Researcher: The target is a DUF5348 domain-containing protein from Clostridia: MEYKEGRLGYNRKNDRYGLLVTDLWEIDGFSCGNRLQVEINGEWVDTHMEMDWSTGKGIWYLTGTDLKGSALENKRVRVLRDR

The starting nanobody, numbered sequentially along its chain, is: QVQLVESGGGLVQAGGSLRLSCAASGSLSDILTFGWYRQAPGKQRELVAAIATGGSTYYADSVKGRFTISRDNAKNTVYLQMNSLKPGDTAVYYCNLIDIDEYGEDNYWGQGTQVTVSS

This is the structural model for those sequences.
């Protein structure tokens, strides 16, 4: 299994967080339910992108983590390269 | 500085359909979240459906499969297609817009449109 590794970045064109690899959009925006891994304290953690609607506006977060909204910016993430 | 104009409410028999519209005008930024809330007499206002700029949507459990939110970005207009209506859907429906710009976010509300579903 190969991974595409990069950083999360906010993409204003689609109002989503996407995967940047060498400052280029590898994924221009994650959808709800999209699976990825995020690096937390030196370890890769399985997670997926979701949107929290509890405040009446959609706020992106990674499930099972404390990462939400602007805290997602520049986090190291990776996705499985194709199956 | 932002105005929301709702339309499409009315009286409909159970099992019927209505389509609500909400047109936003004024100085709008490019990150907009539209929502539809409803409030029946004696009840708290509840979020029914919402749609973010990127197209992600939310539906309350009570309307999933029956209501569809959509938007026309060229017209800054949001729609709520309400199918298979039930008497329990009777409420005033309010359009909501959250506009996020470089200075923060602003929250706008329409005046409401009555939806009445007869048995």
């Amino acid at each position: 299994m190969e991974y595409k590794e990069g950083r999360l970045g906010y993409n204003r064109k689609n109002d989503r967080y996407g995967l940047l690899v060498t400052d280029l959009w590898e994924i221009d925006g994650f959808s709800c339910g999209n699976r990825l891994q995020v690096e937390i304290n030196g370890e890769w953690v399985d997670t997926h992108m979701e949107m929290d609607w509890s405040t009446g506006k959609g706020i992106w977060y990674l499930t099972g983590t404390d990462l939400k909204g602007s805290a997602l910016e520049n986090k190291r993430v990776r996705v499985l390269r194709d199956r | 500085q932002v105005q929301l104009v709702e339309s499409g409410g009315g009286l409909v028999q159970a099992g019927g359909s209505l389509r609500l519209s909400c047109a936003a005008s004024g100085s709008l930024s490019d990150i907009l979240t539209f929502g539809w809330y409803r409030q029946a007499p004696g009840k708290q206002r509840e979020l029914v459906a919402a749609i973010a700029t990127g197209g992600s949507t939310y539906y309350a459990d009570s309307v999933k499969g029956r209501f569809t939110i959509s938007r026309d970005n060229a017209k800054n207009t949001v729609y709520l297609q309400m199918n298979s209506l039930k008497p329990g859907d009777t409420a005033v429906y309010y359009c909501n817009l959250i506009d996020i710009d470089e200075y923060g976010e602003d929250n706008y509300w329409g005046q409401g449109t009555q939806v009445t579903v007869s048995s």

Modeller: None of these binders has been made or tested, so every structure and binding effect is a prediction.

Researcher: The binder's A52, in CDR2, rests against the target's W53. What does A52->M do?

Modeller: It is predicted to be damaging, and the starting design remains the parent, the best so far. No reliable binding pose emerges, perhaps because methionine needs more room than this spot offers.

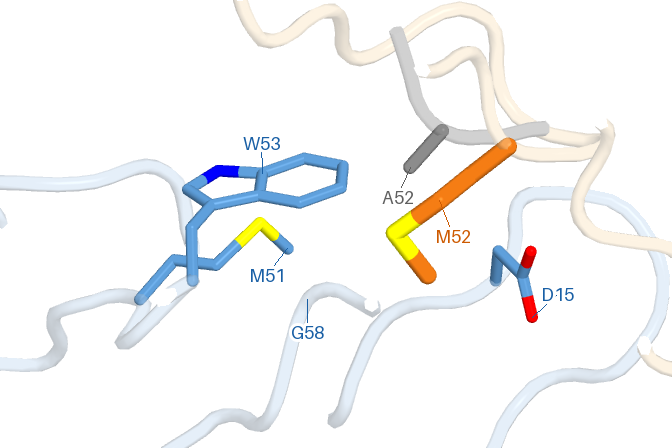
A52->M near target D15, M51, W53 and G58, with the old side chain gray, the new one orange and target residues blue. These views use one predicted model apiece and draw its polar contacts as dashes; the text follows the consensus of the predictions, so the two can differ.

Researcher: In CDR3, I98 lies against the target's K57. How does I98->Q fare?

Modeller: The replacement is computed to be strongly unfavorable and is dropped. The complex's arrangement becomes uncertain. Isoleucine may cover the lysine's hydrocarbon stem in a way polar glutamine cannot.

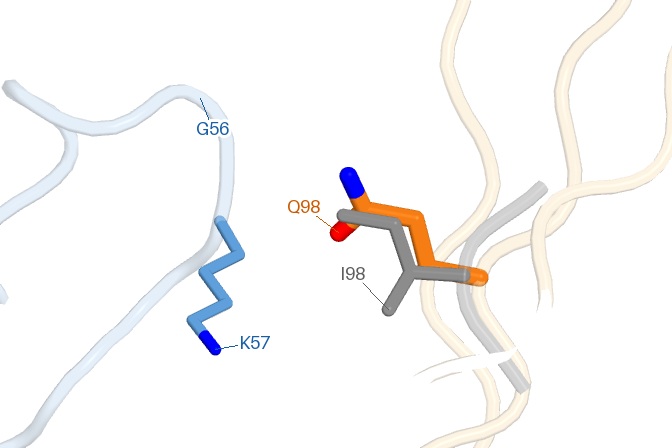
I98->Q beside target G56 and K57.

Researcher: What about S56->H in CDR2, where the serine touches the target's M51?

Modeller: It is predicted to be tolerated, with no real gain, so the parent stands. Histidine hydrogen-bonds to target R16 and nestles against R16, C32, M51 and W60. More contact does not necessarily make a better design.

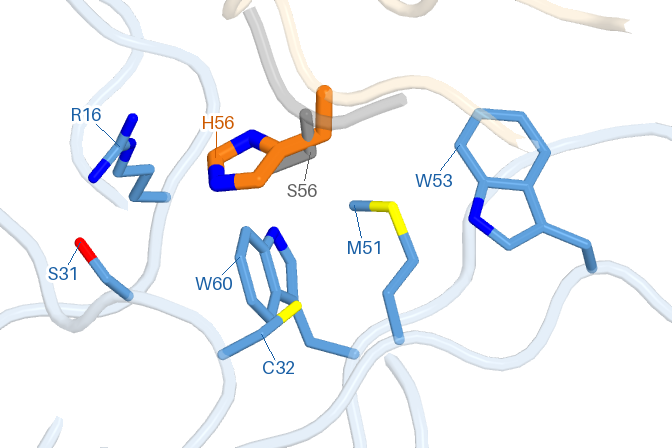
S56->H among target R16, C32, M51 and W60.

Researcher: D30 in CDR1 only grazes the target's R12. And D30->E?

Modeller: That is computed to be neutral and is not kept. Glutamate finds no lasting partner on the target, so it seems to swap a marginal contact for none while preserving the charge.

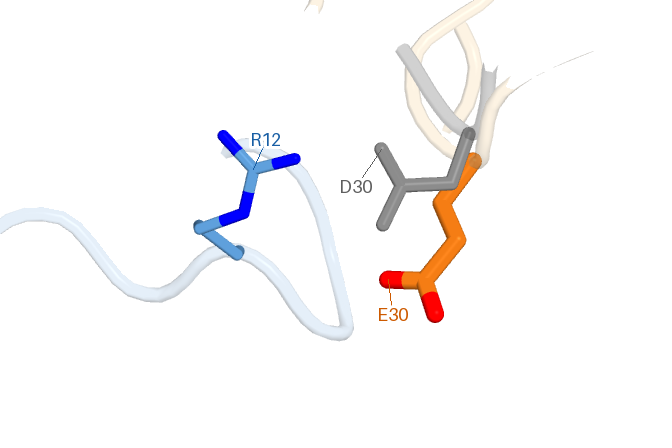
D30->E near target R12.

Researcher: The backbone of G54, in CDR2, hydrogen-bonds to the target's R16. What happens with G54->S?

Modeller: This round is predicted to be highly advantageous and gives a new parent. The backbone now bonds to target D15 as well as R16, and the serine sits against both. A small side chain probably fills spare space and steadies the loop, which glycine leaves more flexible.

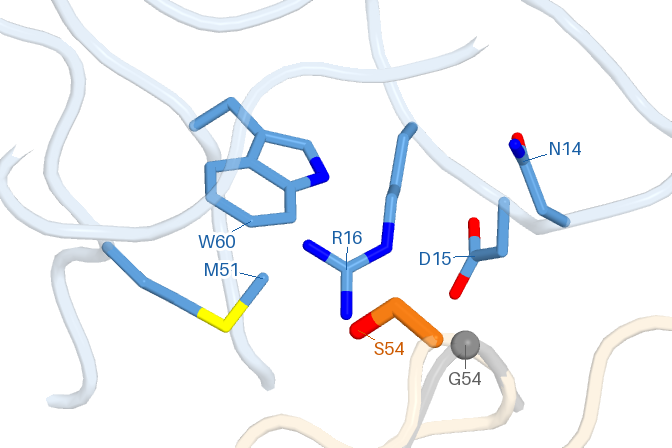
G54->S beside target N14, D15 and R16.

Researcher: Y58 in CDR2 leans on the target's W53. How does Y58->M compare with the new parent?

Modeller: It is predicted to be severely damaging, so tyrosine stays. No dependable pose is found. Methionine is hydrophobic, but a flexible chain may be a poor substitute for a flat ring against tryptophan.

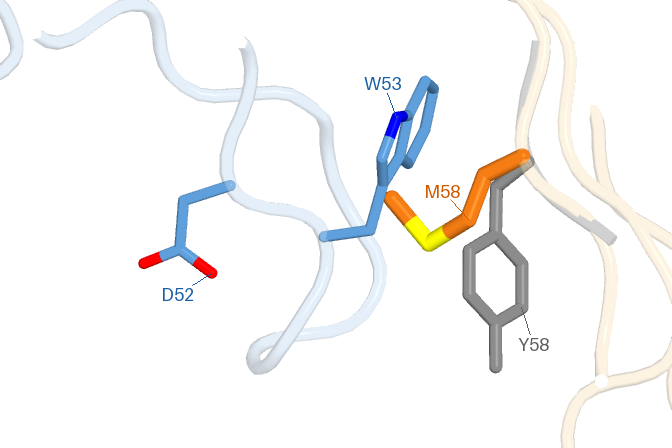
Y58->M overlaid on the parent's pose, near target D52 and W53.

Researcher: Back at I98, which touches the target's K57, what does I98->S do?

Modeller: The result is computed to be very unfavorable, and the parent is unchanged. Serine still meets K57, and the binder's L47 gains contact with target G56. Merely touching the lysine appears insufficient, since both polar replacements give up isoleucine's hydrophobic bulk.

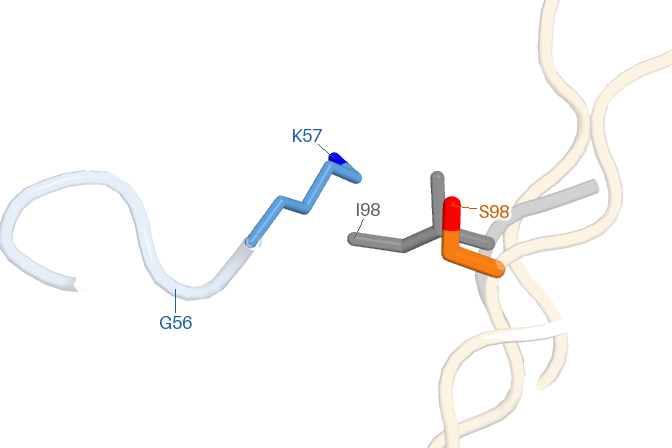
I98->S with target G56 and K57.

Researcher: And Y58->F, at the tyrosine lying against the target's W53?

Modeller: Phenylalanine is predicted to be tolerated, though it does not displace the parent. It keeps the W53 contact. Alongside the methionine result, this suggests that the aromatic ring matters and the hydroxyl is dispensable.

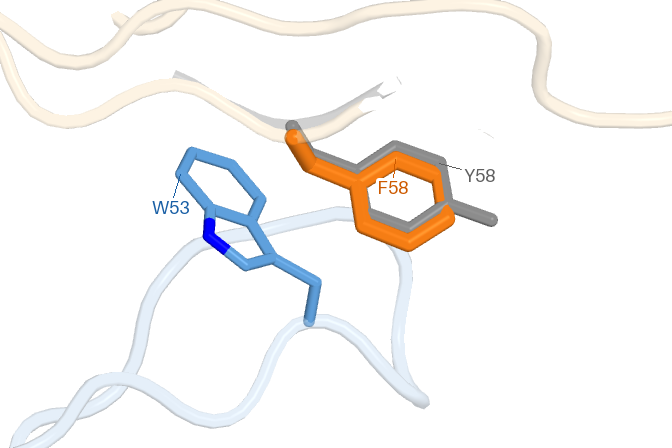
Y58->F beside target W53.

Researcher: What does A52->I do to the alanine that meets the target's W53?

Modeller: It is predicted to be heavily damaging and is discarded. As with methionine, the pose cannot be trusted. Crowding is a plausible cause, especially with a side chain that branches so near the backbone.

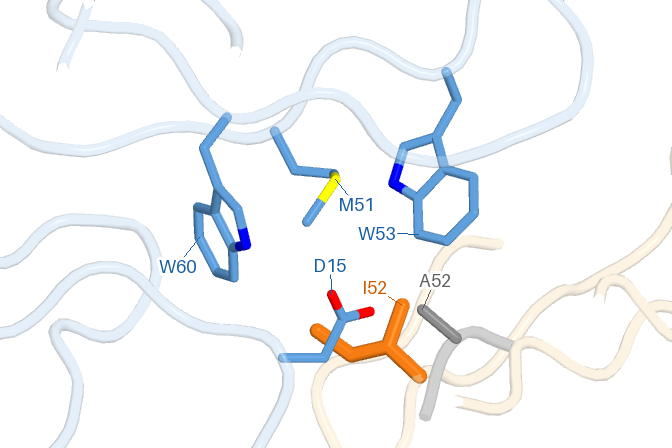
A52->I near target D15, M51, W53 and W60.

Researcher: S56 still touches the target's M51. How about S56->D?

Modeller: That replacement is computed to be favorable and joins S54 in the parent. Aspartate forms a salt bridge with target R16 and contacts M51 and W60, while the binder's T33 picks up target K57. Histidine also reached R16 without benefit, so the negative charge is probably what helps.

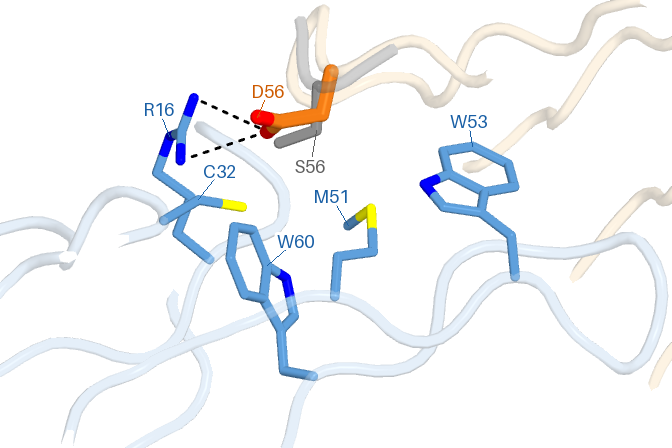
S56->D with target R16, M51 and W60.

Researcher: S54 sits against the target's D15 and R16 and bonds to both through its backbone. What follows from S54->P?

Modeller: Proline is predicted to be very damaging, so serine is retained. It still touches both residues and bonds to R16, but the D15 bond disappears, as does binder T33's contact with target K57. Proline has no backbone NH to donate, and its ring may also distort the loop.

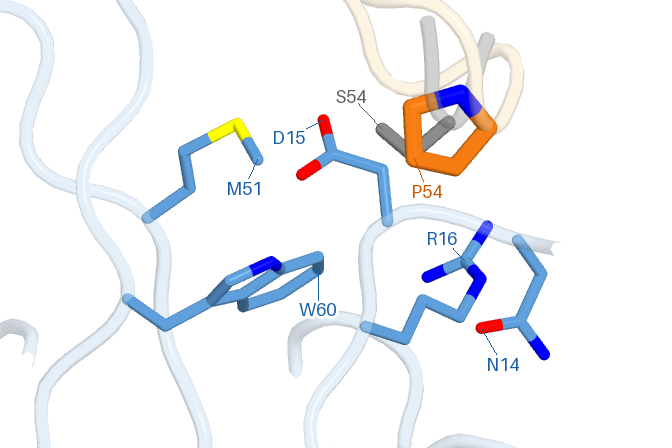
S54->P beside target D15 and R16.

Researcher: I100 in CDR3 just brushes the target's R12 and K57. What is the effect of I100->E?

Modeller: It is predicted to be advantageous and is carried forward. Glutamate lies along target K57 and forms a salt bridge with it. Binder T33 loses target W53, and binder E105 no longer packs against K57, though it keeps its salt bridge. The new charge pair apparently outweighs those losses.

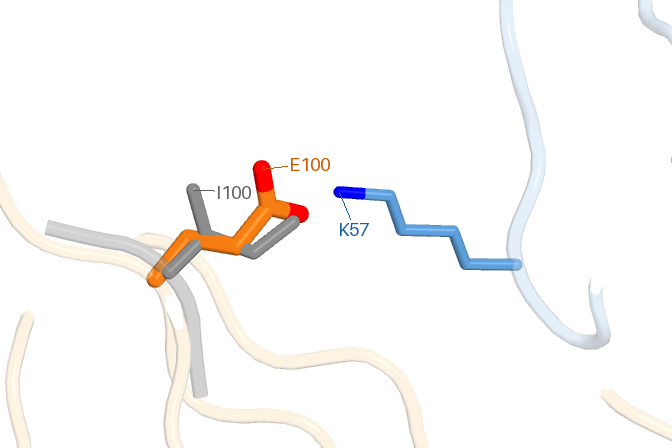
I100->E next to target K57.

Researcher: A52 still rests on the target's W53. How does A52->M fare in this parent?

Modeller: Here it is computed to be strongly unfavorable and is not adopted. Methionine reaches target M51, W53 and G58, but binder D30 loses a salt bridge to target R12, and S54 loses its backbone bond to target D15. The extra bulk seems to push neighboring contacts out of place.

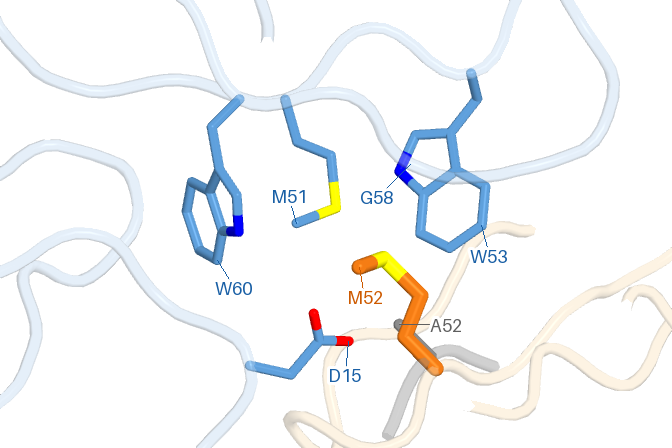
A52->M in the updated parent, among target M51, W53 and G58.

Researcher: The binder's T53, in CDR2, touches the target's D15. What about T53->K?

Modeller: It is predicted to be damaging, and threonine stays. Lysine keeps the D15 contact but brings positive charge close to target R12. Binder A52 and E105 gain packing on target M51 and K57 respectively, while I31 loses target D15, T33 loses K57 and S54 loses its backbone bond to R16. Repulsion may be unsettling the site.

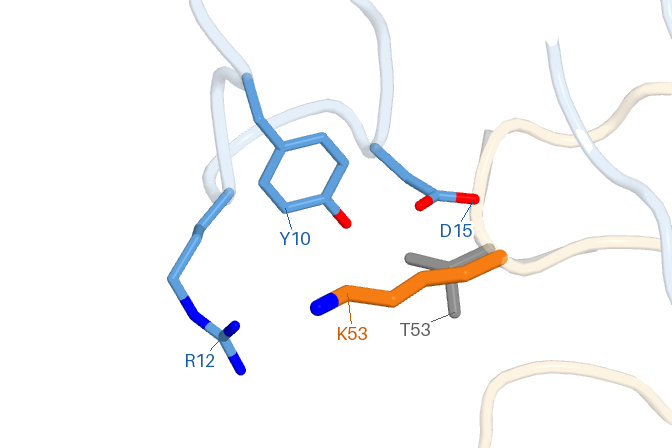
T53->K near target Y10, R12 and D15.

Researcher: T33 in CDR1 now contacts the target's K57. How does T33->D turn out?

Modeller: This round is computed to be unfavorable, leaving the parent as it is. Aspartate hydrogen-bonds to the backbone of target G58, and binder A52 gains target M51. However, the new acid sits near the target's own D15, and the like charges probably cost more than those contacts return.

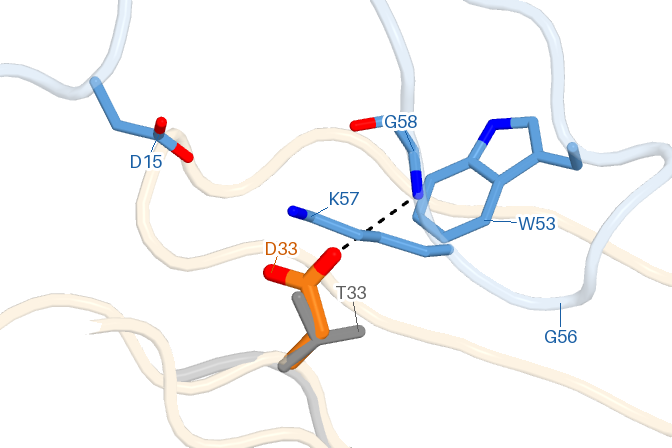
T33->D near target D15, K57 and G58.

Researcher: D56 pairs with the target's R16 and touches M51 and W60. What does D56->P do?

Modeller: It is predicted to be severely damaging and is set aside. Proline contacts target C32, M51 and W60, but the salt bridge is gone. Binder T33 shifts from target K57 to W53 and A52 gains M51, while binder T53 and S54 lose their contact and backbone bond, respectively, with target D15. Serine and histidine managed without a negative charge, so backbone strain may add to the damage.

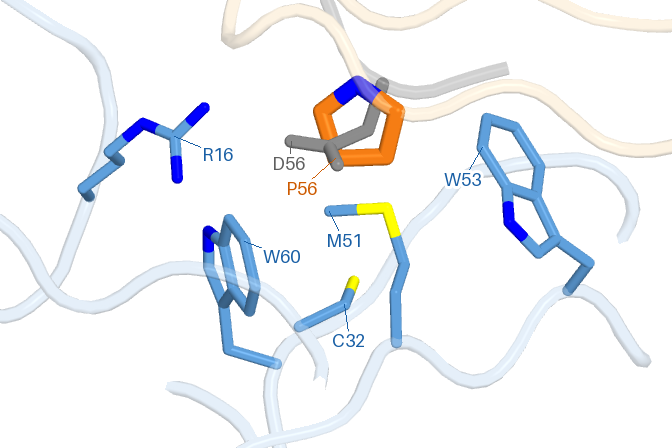
D56->P among target R16, C32, M51 and W60.

Researcher: What about A52->E, at the alanine against the target's W53?

Modeller: Glutamate is computed to be highly unfavorable, so alanine remains. No convincing pose appears. Every larger residue tried here does worse, which points to limited space, and burying a charge could add a further penalty.

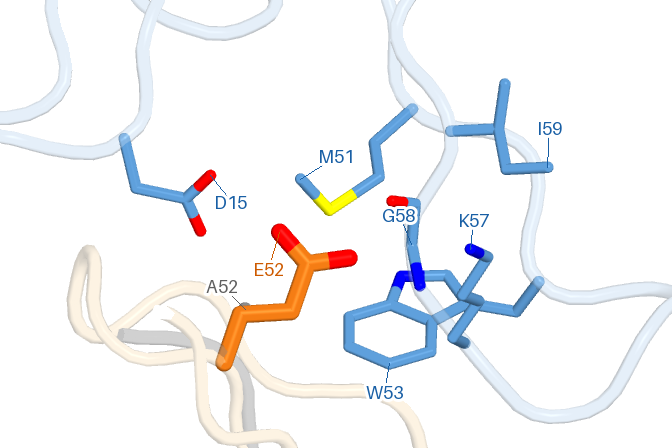
A52->E overlaid on the parent's pose, near target D15, M51 and W53.

Researcher: And I98->V, where the isoleucine lies against the target's K57?

Modeller: That is predicted to be very damaging, and isoleucine is kept. Valine hardly reaches K57. Binder A52 gains target M51, but I31 loses its contact with target D15 and S54 its backbone bond to it. Valine is hydrophobic too, so position 98 seems to need isoleucine's reach and shape as well.

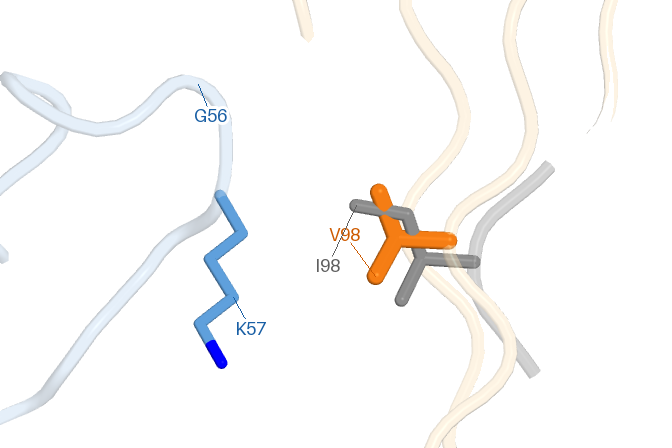
I98->V beside target G56 and K57.

Researcher: Which design comes out best overall?

Modeller: The one carrying G54->S, S56->D and I100->E. It is predicted to be far better than the start, with a confidently modelled interface: QVQLVESGGGLVQAGGSLRLSCAASGSLSDILTFGWYRQAPGKQRELVAAIATSGDTYYADSVKGRFTISRDNAKNTVYLQMNSLKPGDTAVYYCNLIDEDEYGEDNYWGQGTQVTVSS

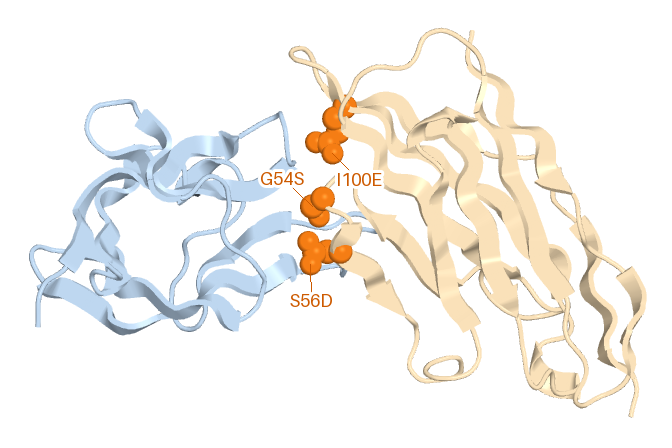
The whole final complex, with the target pale blue, the binder pale orange and side chains that differ from the start as orange spheres.

Researcher: What does this target want from a binder?

Modeller: The predictions favor acidic residues facing its positive charges: binder D56 at target R16, and E100 and E105 at K57. D30 also pairs with target R12, although glutamate did about as well there in an early parent. Target K57 further favors the hydrophobic support of isoleucine at binder position 98.

Against target W53, the predictions favor an aromatic ring at binder position 58 and a small alanine at 52, with A50 alongside, untested. At target D15 and R16, they favor serine at binder position 54, with its backbone free to hydrogen-bond.

They disfavor bulk at binder position 52, shorter or polar residues at 98, losing the ring at 58, and proline at 54 or 56. Because the target mixes positive and negative charges, placement matters: avoid lysine at binder position 53, near target R12, and aspartate at 33, near target D15.